Student: The target is a PspA/IM30 family protein from Lentisphaerota.

Target sequence: MKSAFELAMERLGGNIRQYSDEQKEQLAEVDRLYESKIAQAKFAAADRLKKASNDSAQQEQIQNDLAVELRSLEEQRERKKEELRKQFNG

Starting minibinder: MSDKEIQRTVMEIILTALEDPANDSHEKLREAMRARARELVPDPFDGDQAMDLIRKFLEGVSREPVAVLKEDAKRMRARLAQ

Predicted structure:
């Protein structure tokens, strides 16, 4: 009996999708948008950290807020790409 | 990259992430695999395929304890070495 691991590994080859050049560009546009948003979030957090230079509790809060925002941006990027993939099938 | 090269690269990413003892949760495995894929498959189009394969693999094993996945990876490495 094959394990879930073995079945998932066997499926890798069958899950490769062929995208048209236009479809590939649409996915890349989403990546570029979210890389820009991620860079902007990091830049804004760096500026906030400079303004909190002698407040270690505020610095920790700013770093935690950034981590939450970056995770949210990654989730949004994945959602947008999955929406596109569904459109490519439909 | 060819479809076979993408598949082979993703297989290696998965096995290597499972072999790292620091990756002891599903979330750490996901982050490690995704980070490595960005390094090894920088092309945006091939990279999207690699990320999709990683996501589907993780969905397929989402109910399995990480320790079980690590033992399965050891067995696969042993088979590949034969």
């Amino acid at each position: 009996m094959k394990s879930a691991f073995e079945l998932a590994m066997e499926r890798l080859g069958g899950n490769i999708r062929q995208y048209s050049d236009e479809q590939k560009e649409q996915l890349a546009e989403v990546d570029r948008l979210y890389e820009s948003k991620i860079a902007q979030a990091k830049f804004a957090a760096a500026d906030r950290l400079k303004k909190a230079s002698n407040d270690s509790a505020q610095q920790e809060q700013i770093q935690n807020d950034l981590a939450v925002e970056l995770r949210s941006l990654e989730e949004q990027r994945e959602r947008k790409k999955e929406e596109l993939r569904k459109q490519f099938n439909g | 990259m060819s479809d076979k090269e993408i598949q082979r690269t993703v297989m290696e990413i998965i096995l290597t992430a499972l072999e790292d003892p620091a990756n002891d949760s599903h979330e750490k495995l996901r982050e490690a695999m995704r980070a490595r894929a960005r390094e090894l498959v920088p092309d945006p189009f091939d990279g999207d395929q690699a990320m999709d394969l990683i996501r589907k693999f993780l969905e397929g094993v989402s109910r399995e304890p990480v320790a079980v996945l690590k033992e399965d990876a050891k067995r696969m490495r042993a088979r590949l070495a034969q």

Tutor: All structures and binding changes here are computed predictions, not measurements.

Student: The first candidate makes the binder edits Arg55Tyr and Met76Leu. Arg55 forms a salt bridge with target Glu82 near target Arg85, and Met76 rests on target Phe5 and Met9. What happens?

Tutor: The pair is predicted to be neutral, so the starting design remains the parent. Tyr55 lies against target Lys86, and Leu76 keeps methionine's partners. Losing both an attraction and a repulsion at 55 may even out.

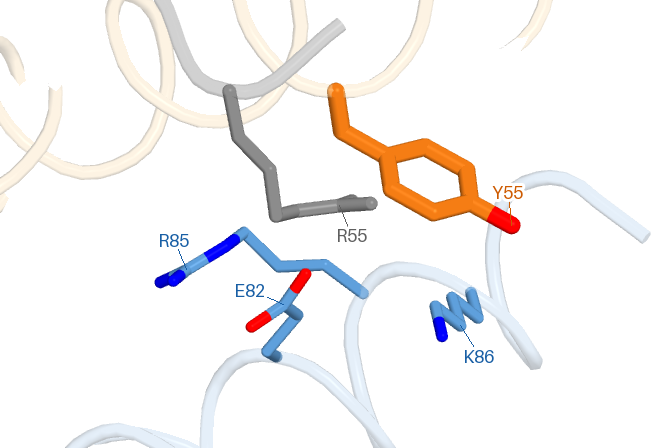
Arg55Tyr beside target Glu82, Arg85 and Lys86, with the old side chain gray, the new one orange and target residues blue. Here and below, any dashes link polar atoms that lie close in one sampled model; the description keeps to bonds found in a majority of the models.

Student: What about Lys56Ser with Met76His? Lys56 touches target Asn15, and Met76 touches target Phe5 and Met9.

Tutor: This is expected to help and becomes the parent. Ser56 only grazes target Arg11, His76 keeps both partners, and binder Gln7 gains hydrogen bonds to the target backbone. The neutral candidate has those bonds too, so the contacts leave the gain unexplained.

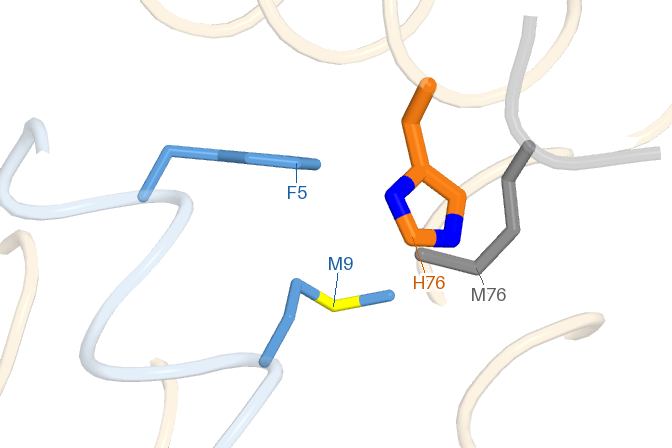
Met76His beside target Phe5 and Met9.

Student: Next come Gln7Asn, Asp52Glu and Asp72Asn. Gln7 hydrogen-bonds to the target backbone at Leu12 and Gly14, Asp52 bonds to target Asn89, and Asp72 touches target Phe5.

Tutor: They are predicted to be deleterious, and no reliable bound arrangement emerges. The shorter asparagine at 7 may fail to reach the backbone, though any of the edits could be responsible.

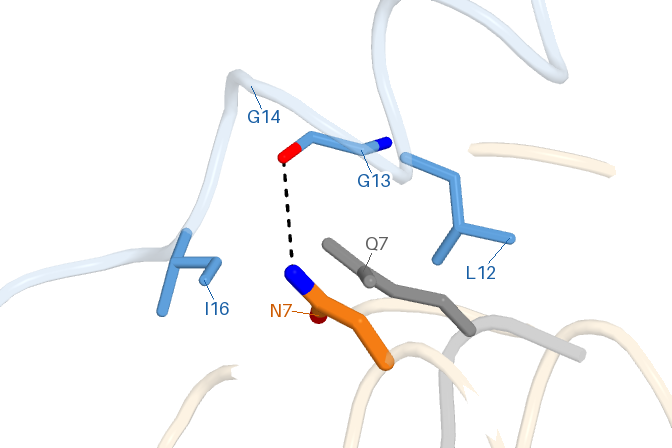
Gln7Asn with target Leu12, Gly13, Gly14 and Ile16.

Student: And Asp3Ile, Asp52His and Phe57Arg? Asp3 touches target Ile16, Asp52 bonds to target Asn89, and Phe57 covers target Phe5, Ala8 and Met9.

Tutor: These are expected to hurt greatly, leaving the binder's placement uncertain. Putting a charged arginine against a nonpolar patch is one plausible cost.

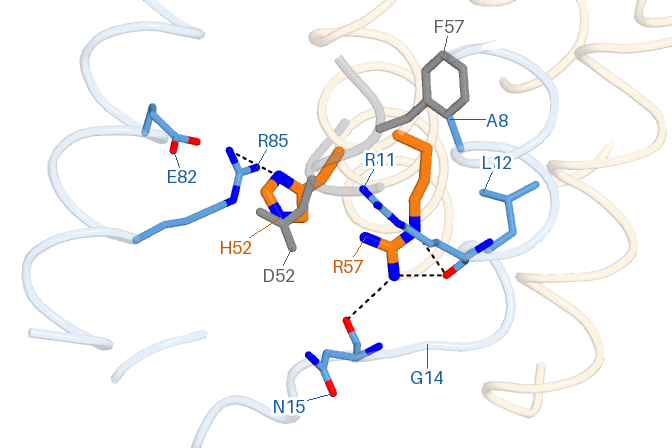
Phe57Arg and Asp52His with target residues including Ala8, Leu12, Glu82 and Arg85.

Student: How about Gln49Ile, Phe57Asn and Arg79Lys? Gln49 touches target Ile16 and bonds to the backbone of target Arg17, Phe57 covers that nonpolar patch, and Arg79 pairs with target Glu6.

Tutor: The set is predicted to be beneficial and is carried forward. Ile49 nestles against target Ile16 and Tyr19, while Asn57 and Lys79 make only faint contact. The new hydrophobic packing may outweigh the losses, but no edit is isolated.

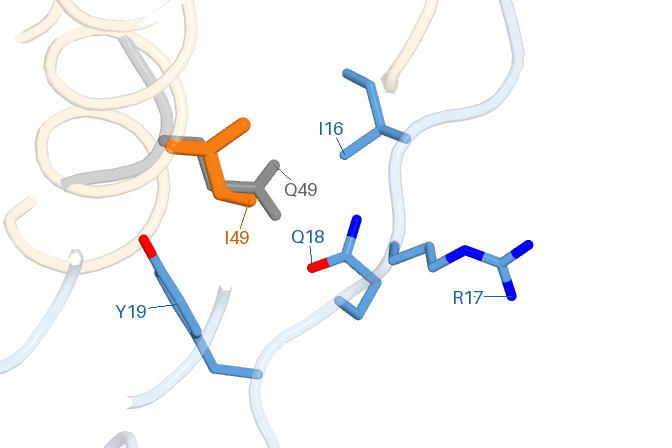
Gln49Ile beside target Ile16, Arg17, Gln18 and Tyr19.

Student: What does Ser56Gln do alone? Ser56 just brushes target Arg11.

Tutor: It is expected to help, so it joins the parent. Gln56 has no lasting target contact to explain this. Glutamine generally suits a helix better than serine, so it may steady the binder's third helix.

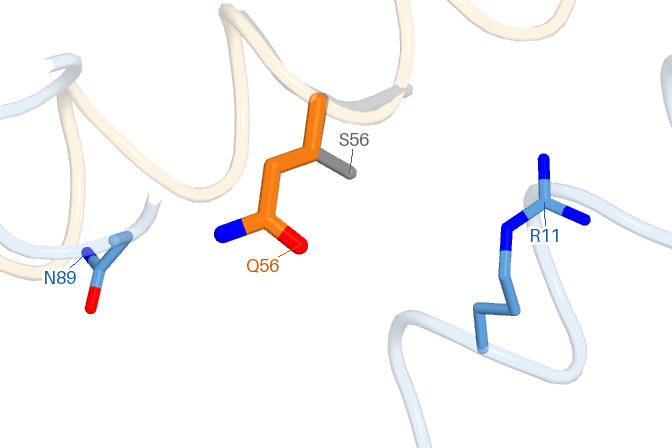
Ser56Gln with target Arg11 and Asn89.

Student: Consider Ile6Thr, Asp48Phe and Arg55Lys. Ile6 has no regular partner, Asp48 touches target Leu27 and forms salt bridges with target Lys81 and Arg85, and Arg55 lies along target Glu82 and Lys86.

Tutor: The prediction is strongly deleterious, with no dependable picture of the complex. Phenylalanine cannot replace aspartate's charge pairing, which is a likely contributor.

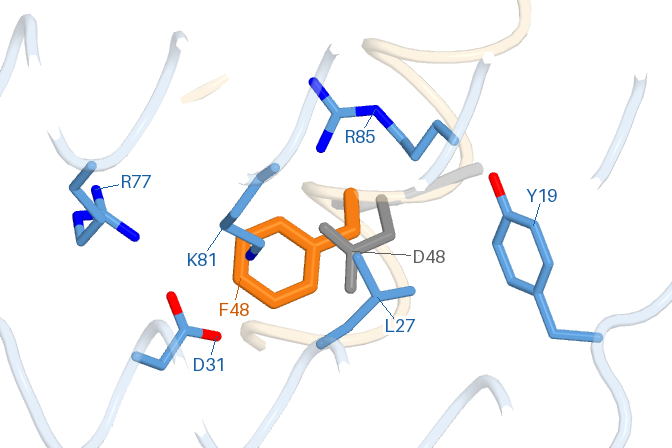
Asp48Phe, overlaid on the parent's pose, near target Leu27, Asp31, Lys81 and Arg85.

Student: What about Arg34Lys, in the second helix? Arg34 bridges to target Glu78 and Glu82, close to target Arg85.

Tutor: It is expected to hurt badly, despite keeping the charge. Lys34 scarcely reaches target Glu82, and binder Arg30 loses its bridge to that residue. In this parent, arginine's reach and broad charged tip seem important.

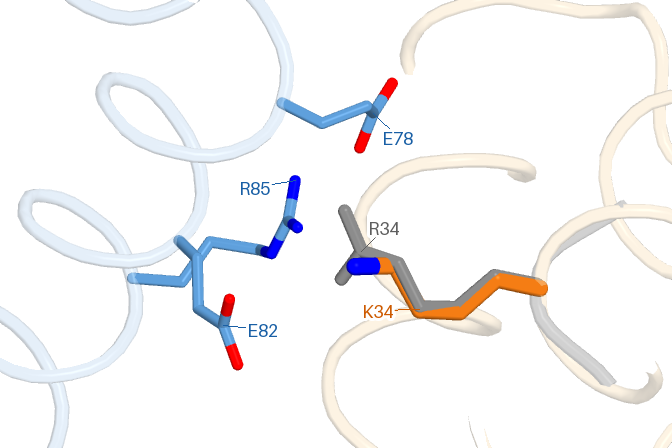
Arg34Lys with target Glu78, Glu82 and Arg85.

Student: Suppose Met11Ala accompanies Arg34Lys. Met11, in the first helix, rests on target Met9, while Arg34 holds the same glutamates.

Tutor: That is also predicted to be strongly deleterious. Ala11 skims target Met9 and Leu12, and Lys34 has no stable partner. The edit at 34 could account for the loss by itself.

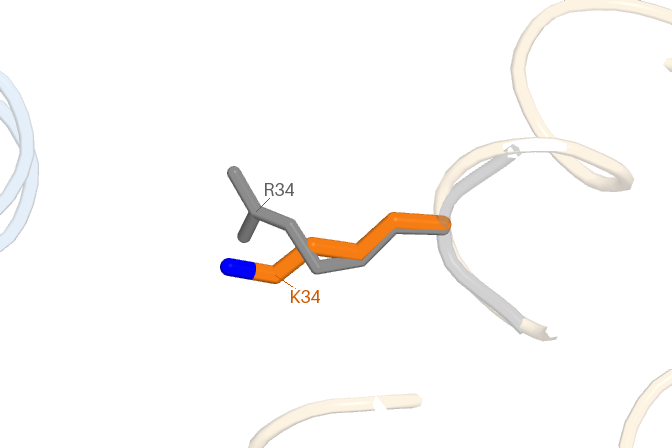
Arg34Lys, with the parent overlaid on the new pose and no target residue near enough to draw.

Student: And Val10Thr, Arg34Asn and Arg55Asn? Val10 touches target Leu12, Arg34 pairs with the glutamates, and Arg55 meets target Glu82 and Lys86.

Tutor: Together they are expected to hurt considerably. Thr10 retains target Leu12 and Asn55 retains target Glu82, but Asn34 only grazes target Glu78. Missing salt bridges are again a likely cause.

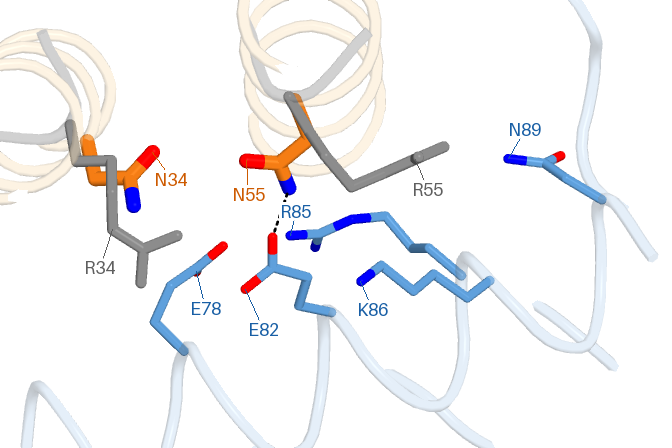
Arg55Asn and Arg34Asn near target Glu78, Glu82, Arg85 and Lys86.

Student: Another candidate combines Arg34Lys, Arg55Asn and Asn57Tyr. The arginines start with those same partners, and Asn57 lightly touches target Ala8 and Met9.

Tutor: A large deleterious effect is predicted. Yet Tyr57 covers target Phe5, Ala8, Met9 and Leu12, and both Lys34 and Asn55 engage target Glu82. These contacts apparently cannot offset replacing the arginines and losing packing elsewhere, including binder Ile49 on target Tyr19.

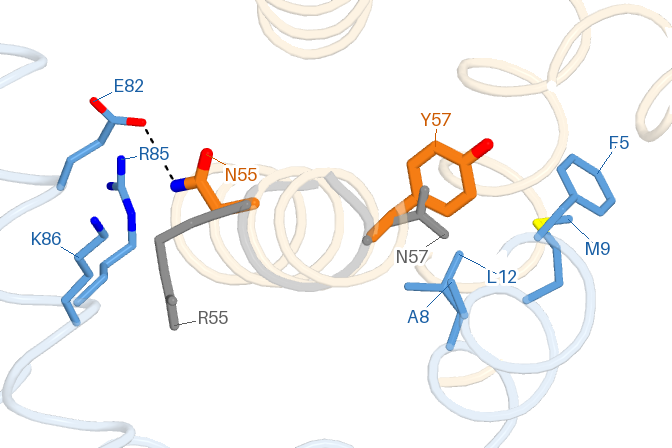
Asn57Tyr and Arg55Asn with target residues including Phe5, Met9, Leu12 and Glu82.

Student: What of Phe45Asn? Phe45, in the third helix, lies against target Gln18, Tyr19 and Lys24.

Tutor: This edit is expected to hurt severely, and the binder cannot be placed with confidence. In this parent, the ring's broad surface may help seat the helix.

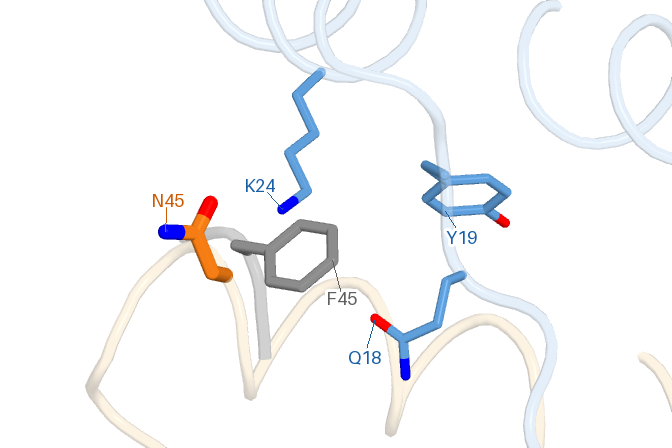
Phe45Asn beside target Gln18, Tyr19 and Lys24.

Student: And Glu64Met? Glu64 sits in a loop touching target Ala4.

Tutor: It is predicted to be highly deleterious. Met64 still touches target Ala4, so the local contact offers no explanation. Farther away, binder Gln7 switches backbone partners and binder Val10 leaves target Leu12, suggesting a shifted fit.

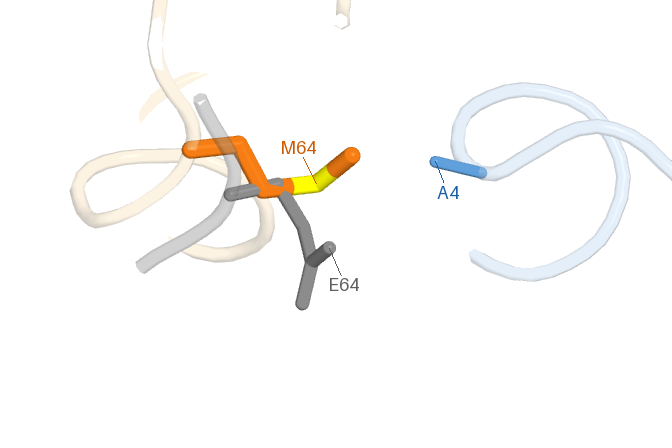
Glu64Met beside target Ala4.

Student: How does Leu53Ala fare? Leu53, in the third helix, presses against target Leu12.

Tutor: It is expected to hurt. Ala53 hardly reaches that leucine, and although the first helix gains contacts, the small side chain probably leaves a hydrophobic gap.

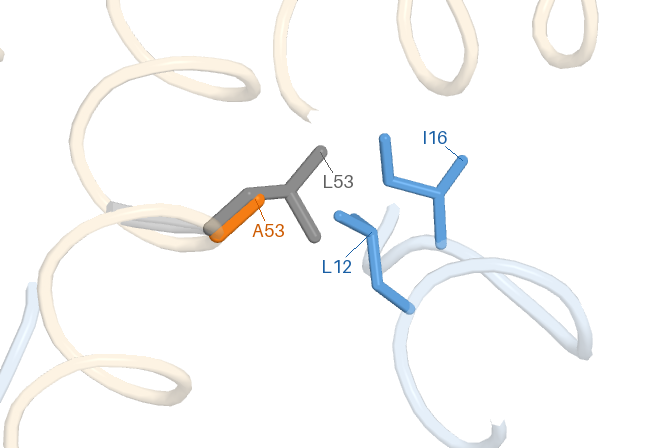
Leu53Ala with target Leu12 and Ile16.

Student: What if Phe45Asn comes with Gly47Leu? Phe45 contacts target Gln18, Tyr19 and Lys24, while Gly47 has no consistent target partner.

Tutor: The pair is predicted to be beneficial and becomes the parent. Asn45 hydrogen-bonds to target Gln18 and touches target Lys24, while binder Ile6 and Leu53 pick up target Ile16. Since Phe45Asn alone is expected to hurt, Gly47Leu makes the difference here, despite having no lasting target contact. Replacing flexible glycine may firm up the helix enough to position Asn45.

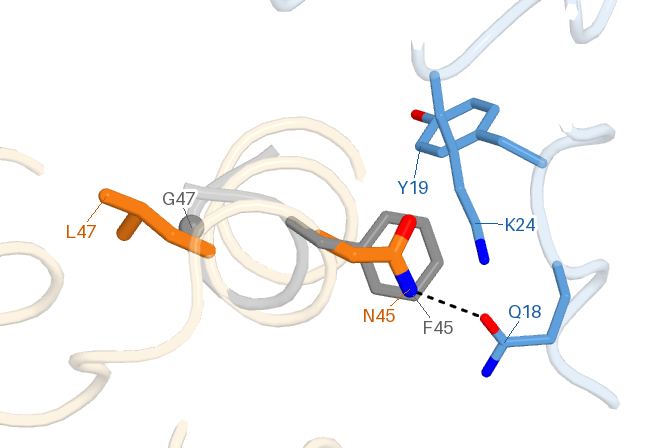
Phe45Asn and Gly47Leu with target Gln18, Tyr19 and Lys24.

Student: Next are Asp3Met and Ala73Thr. Asp3 touches target Ile16 and hydrogen-bonds to target Gln18, and Ala73 brushes target Phe5.

Tutor: They are expected to hurt greatly, with no trustworthy bound structure. Methionine gives up the polar bond and threonine might crowd its neighbors, but their effects cannot be separated.

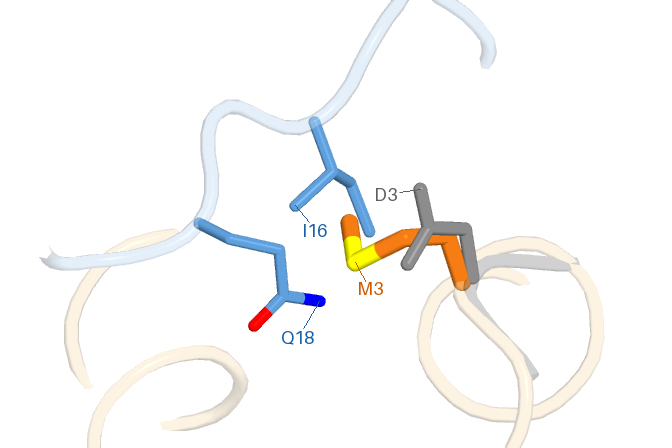
Asp3Met, overlaid on the parent's pose, beside target Ile16 and Gln18.

Student: What about Glu5Ala, Met11Ala and Arg34Lys? Glu5 has no regular target contact, Met11 meets target Met9, and Arg34 now bridges only to target Glu82.

Tutor: This candidate is predicted to be neutral, so the parent stays. Ala5 remains unengaged, and Ala11 and Lys34 make only glancing contacts. Binder Ile14 and Leu15 reach target Met9 and Phe5 respectively, perhaps compensating.

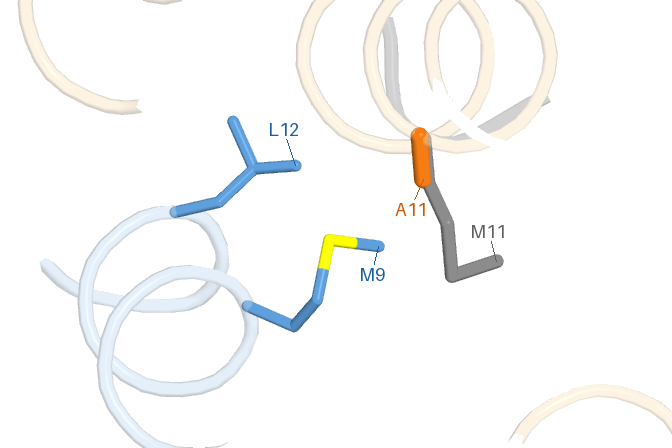
Met11Ala beside target Met9 and Leu12.

Student: And just Met11Ala with Arg34Lys, starting from those contacts with target Met9 and Glu82?

Tutor: Little change is expected, although the same pair is strongly deleterious in the predictions for the earlier parent. Ala11 skims target Met9 and Leu12, and Lys34 grazes target Glu78. With Asn45 and Leu47 present, the binder seems less dependent on Arg34.

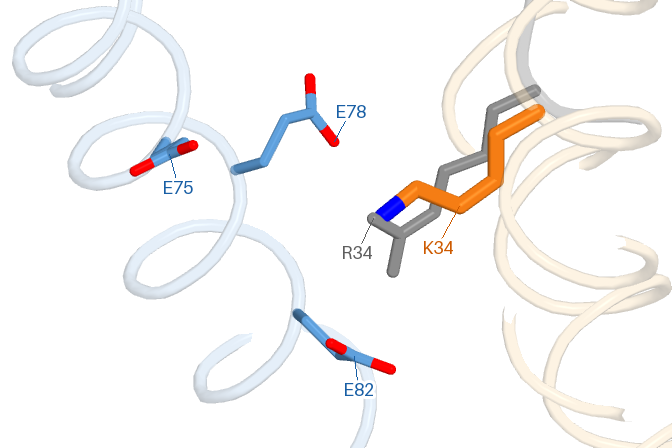
Arg34Lys with target Glu75, Glu78 and Glu82.

Student: What does Met11Ala do alone, given Met11's contact with target Met9?

Tutor: It too is predicted to be neutral and is not kept. Ala11 makes only slight contact, while binder Ile14 and Leu15 again gain packing. These neighbors may cover for the missing methionine.

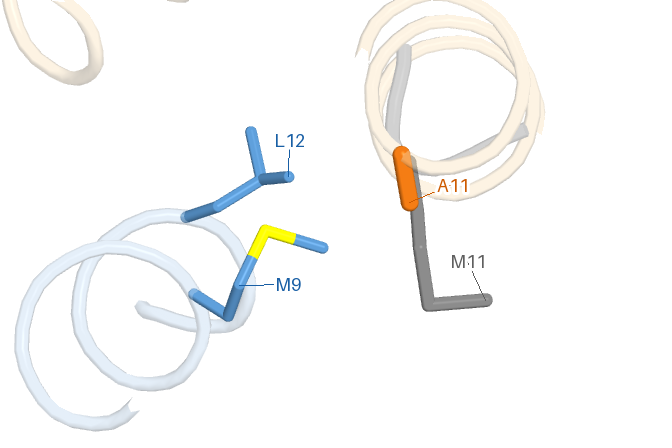
Met11Ala with target Met9 and Leu12.

Student: Which design comes out best overall?

Tutor: The one carrying Phe45Asn, Gly47Leu, Gln49Ile, Lys56Gln, Phe57Asn, Met76His and Arg79Lys. Together these are predicted to be strongly beneficial relative to the start, and the interface is modelled with confidence.

Final sequence: MSDKEIQRTVMEIILTALEDPANDSHEKLREAMRARARELVPDPNDLDIAMDLIRQNLEGVSREPVAVLKEDAKRHRAKLAQ

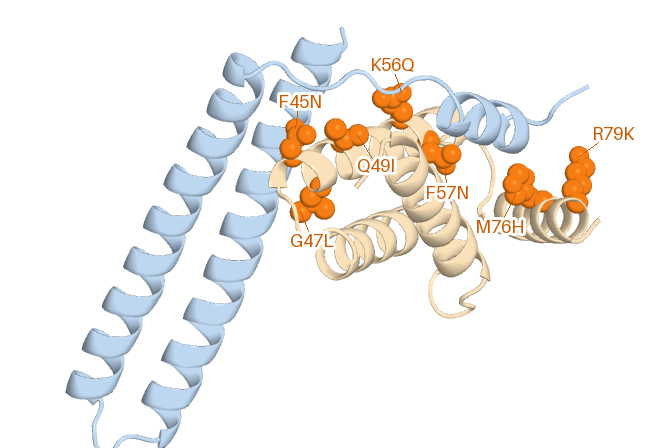
The whole final complex, with the target pale blue, the binder pale orange and side chains that differ from the start as orange spheres.

Student: So what does this target want from a binder?

Tutor: The predictions favor mostly nonpolar cover for target Phe5, Met9, Leu12, Ile16 and Tyr19, supplied by binder residues including Val10, Ile49, Leu53, Leu69 and His76. Around that, they favor polar partners: glutamine at 7 for the target backbone, Asp3 and Asn45 for target Gln18, aspartate at 48 for target Lys81 and Arg85, and arginine as the safer choice at 34 for target Glu82. Several of these preferences rest only on contacts or combined edits. Helix-friendly residues at 47 and 56 also appear useful without gripping the target.

The predictions argue against shrinking Leu53 to alanine, placing methionine at 64 or introducing Asn45 while 47 is still glycine, and more tentatively against arginine at 57 or losing the charge at 48. They also favor judging each edit in its own parent, since the same change can be costly in one and tolerated in another.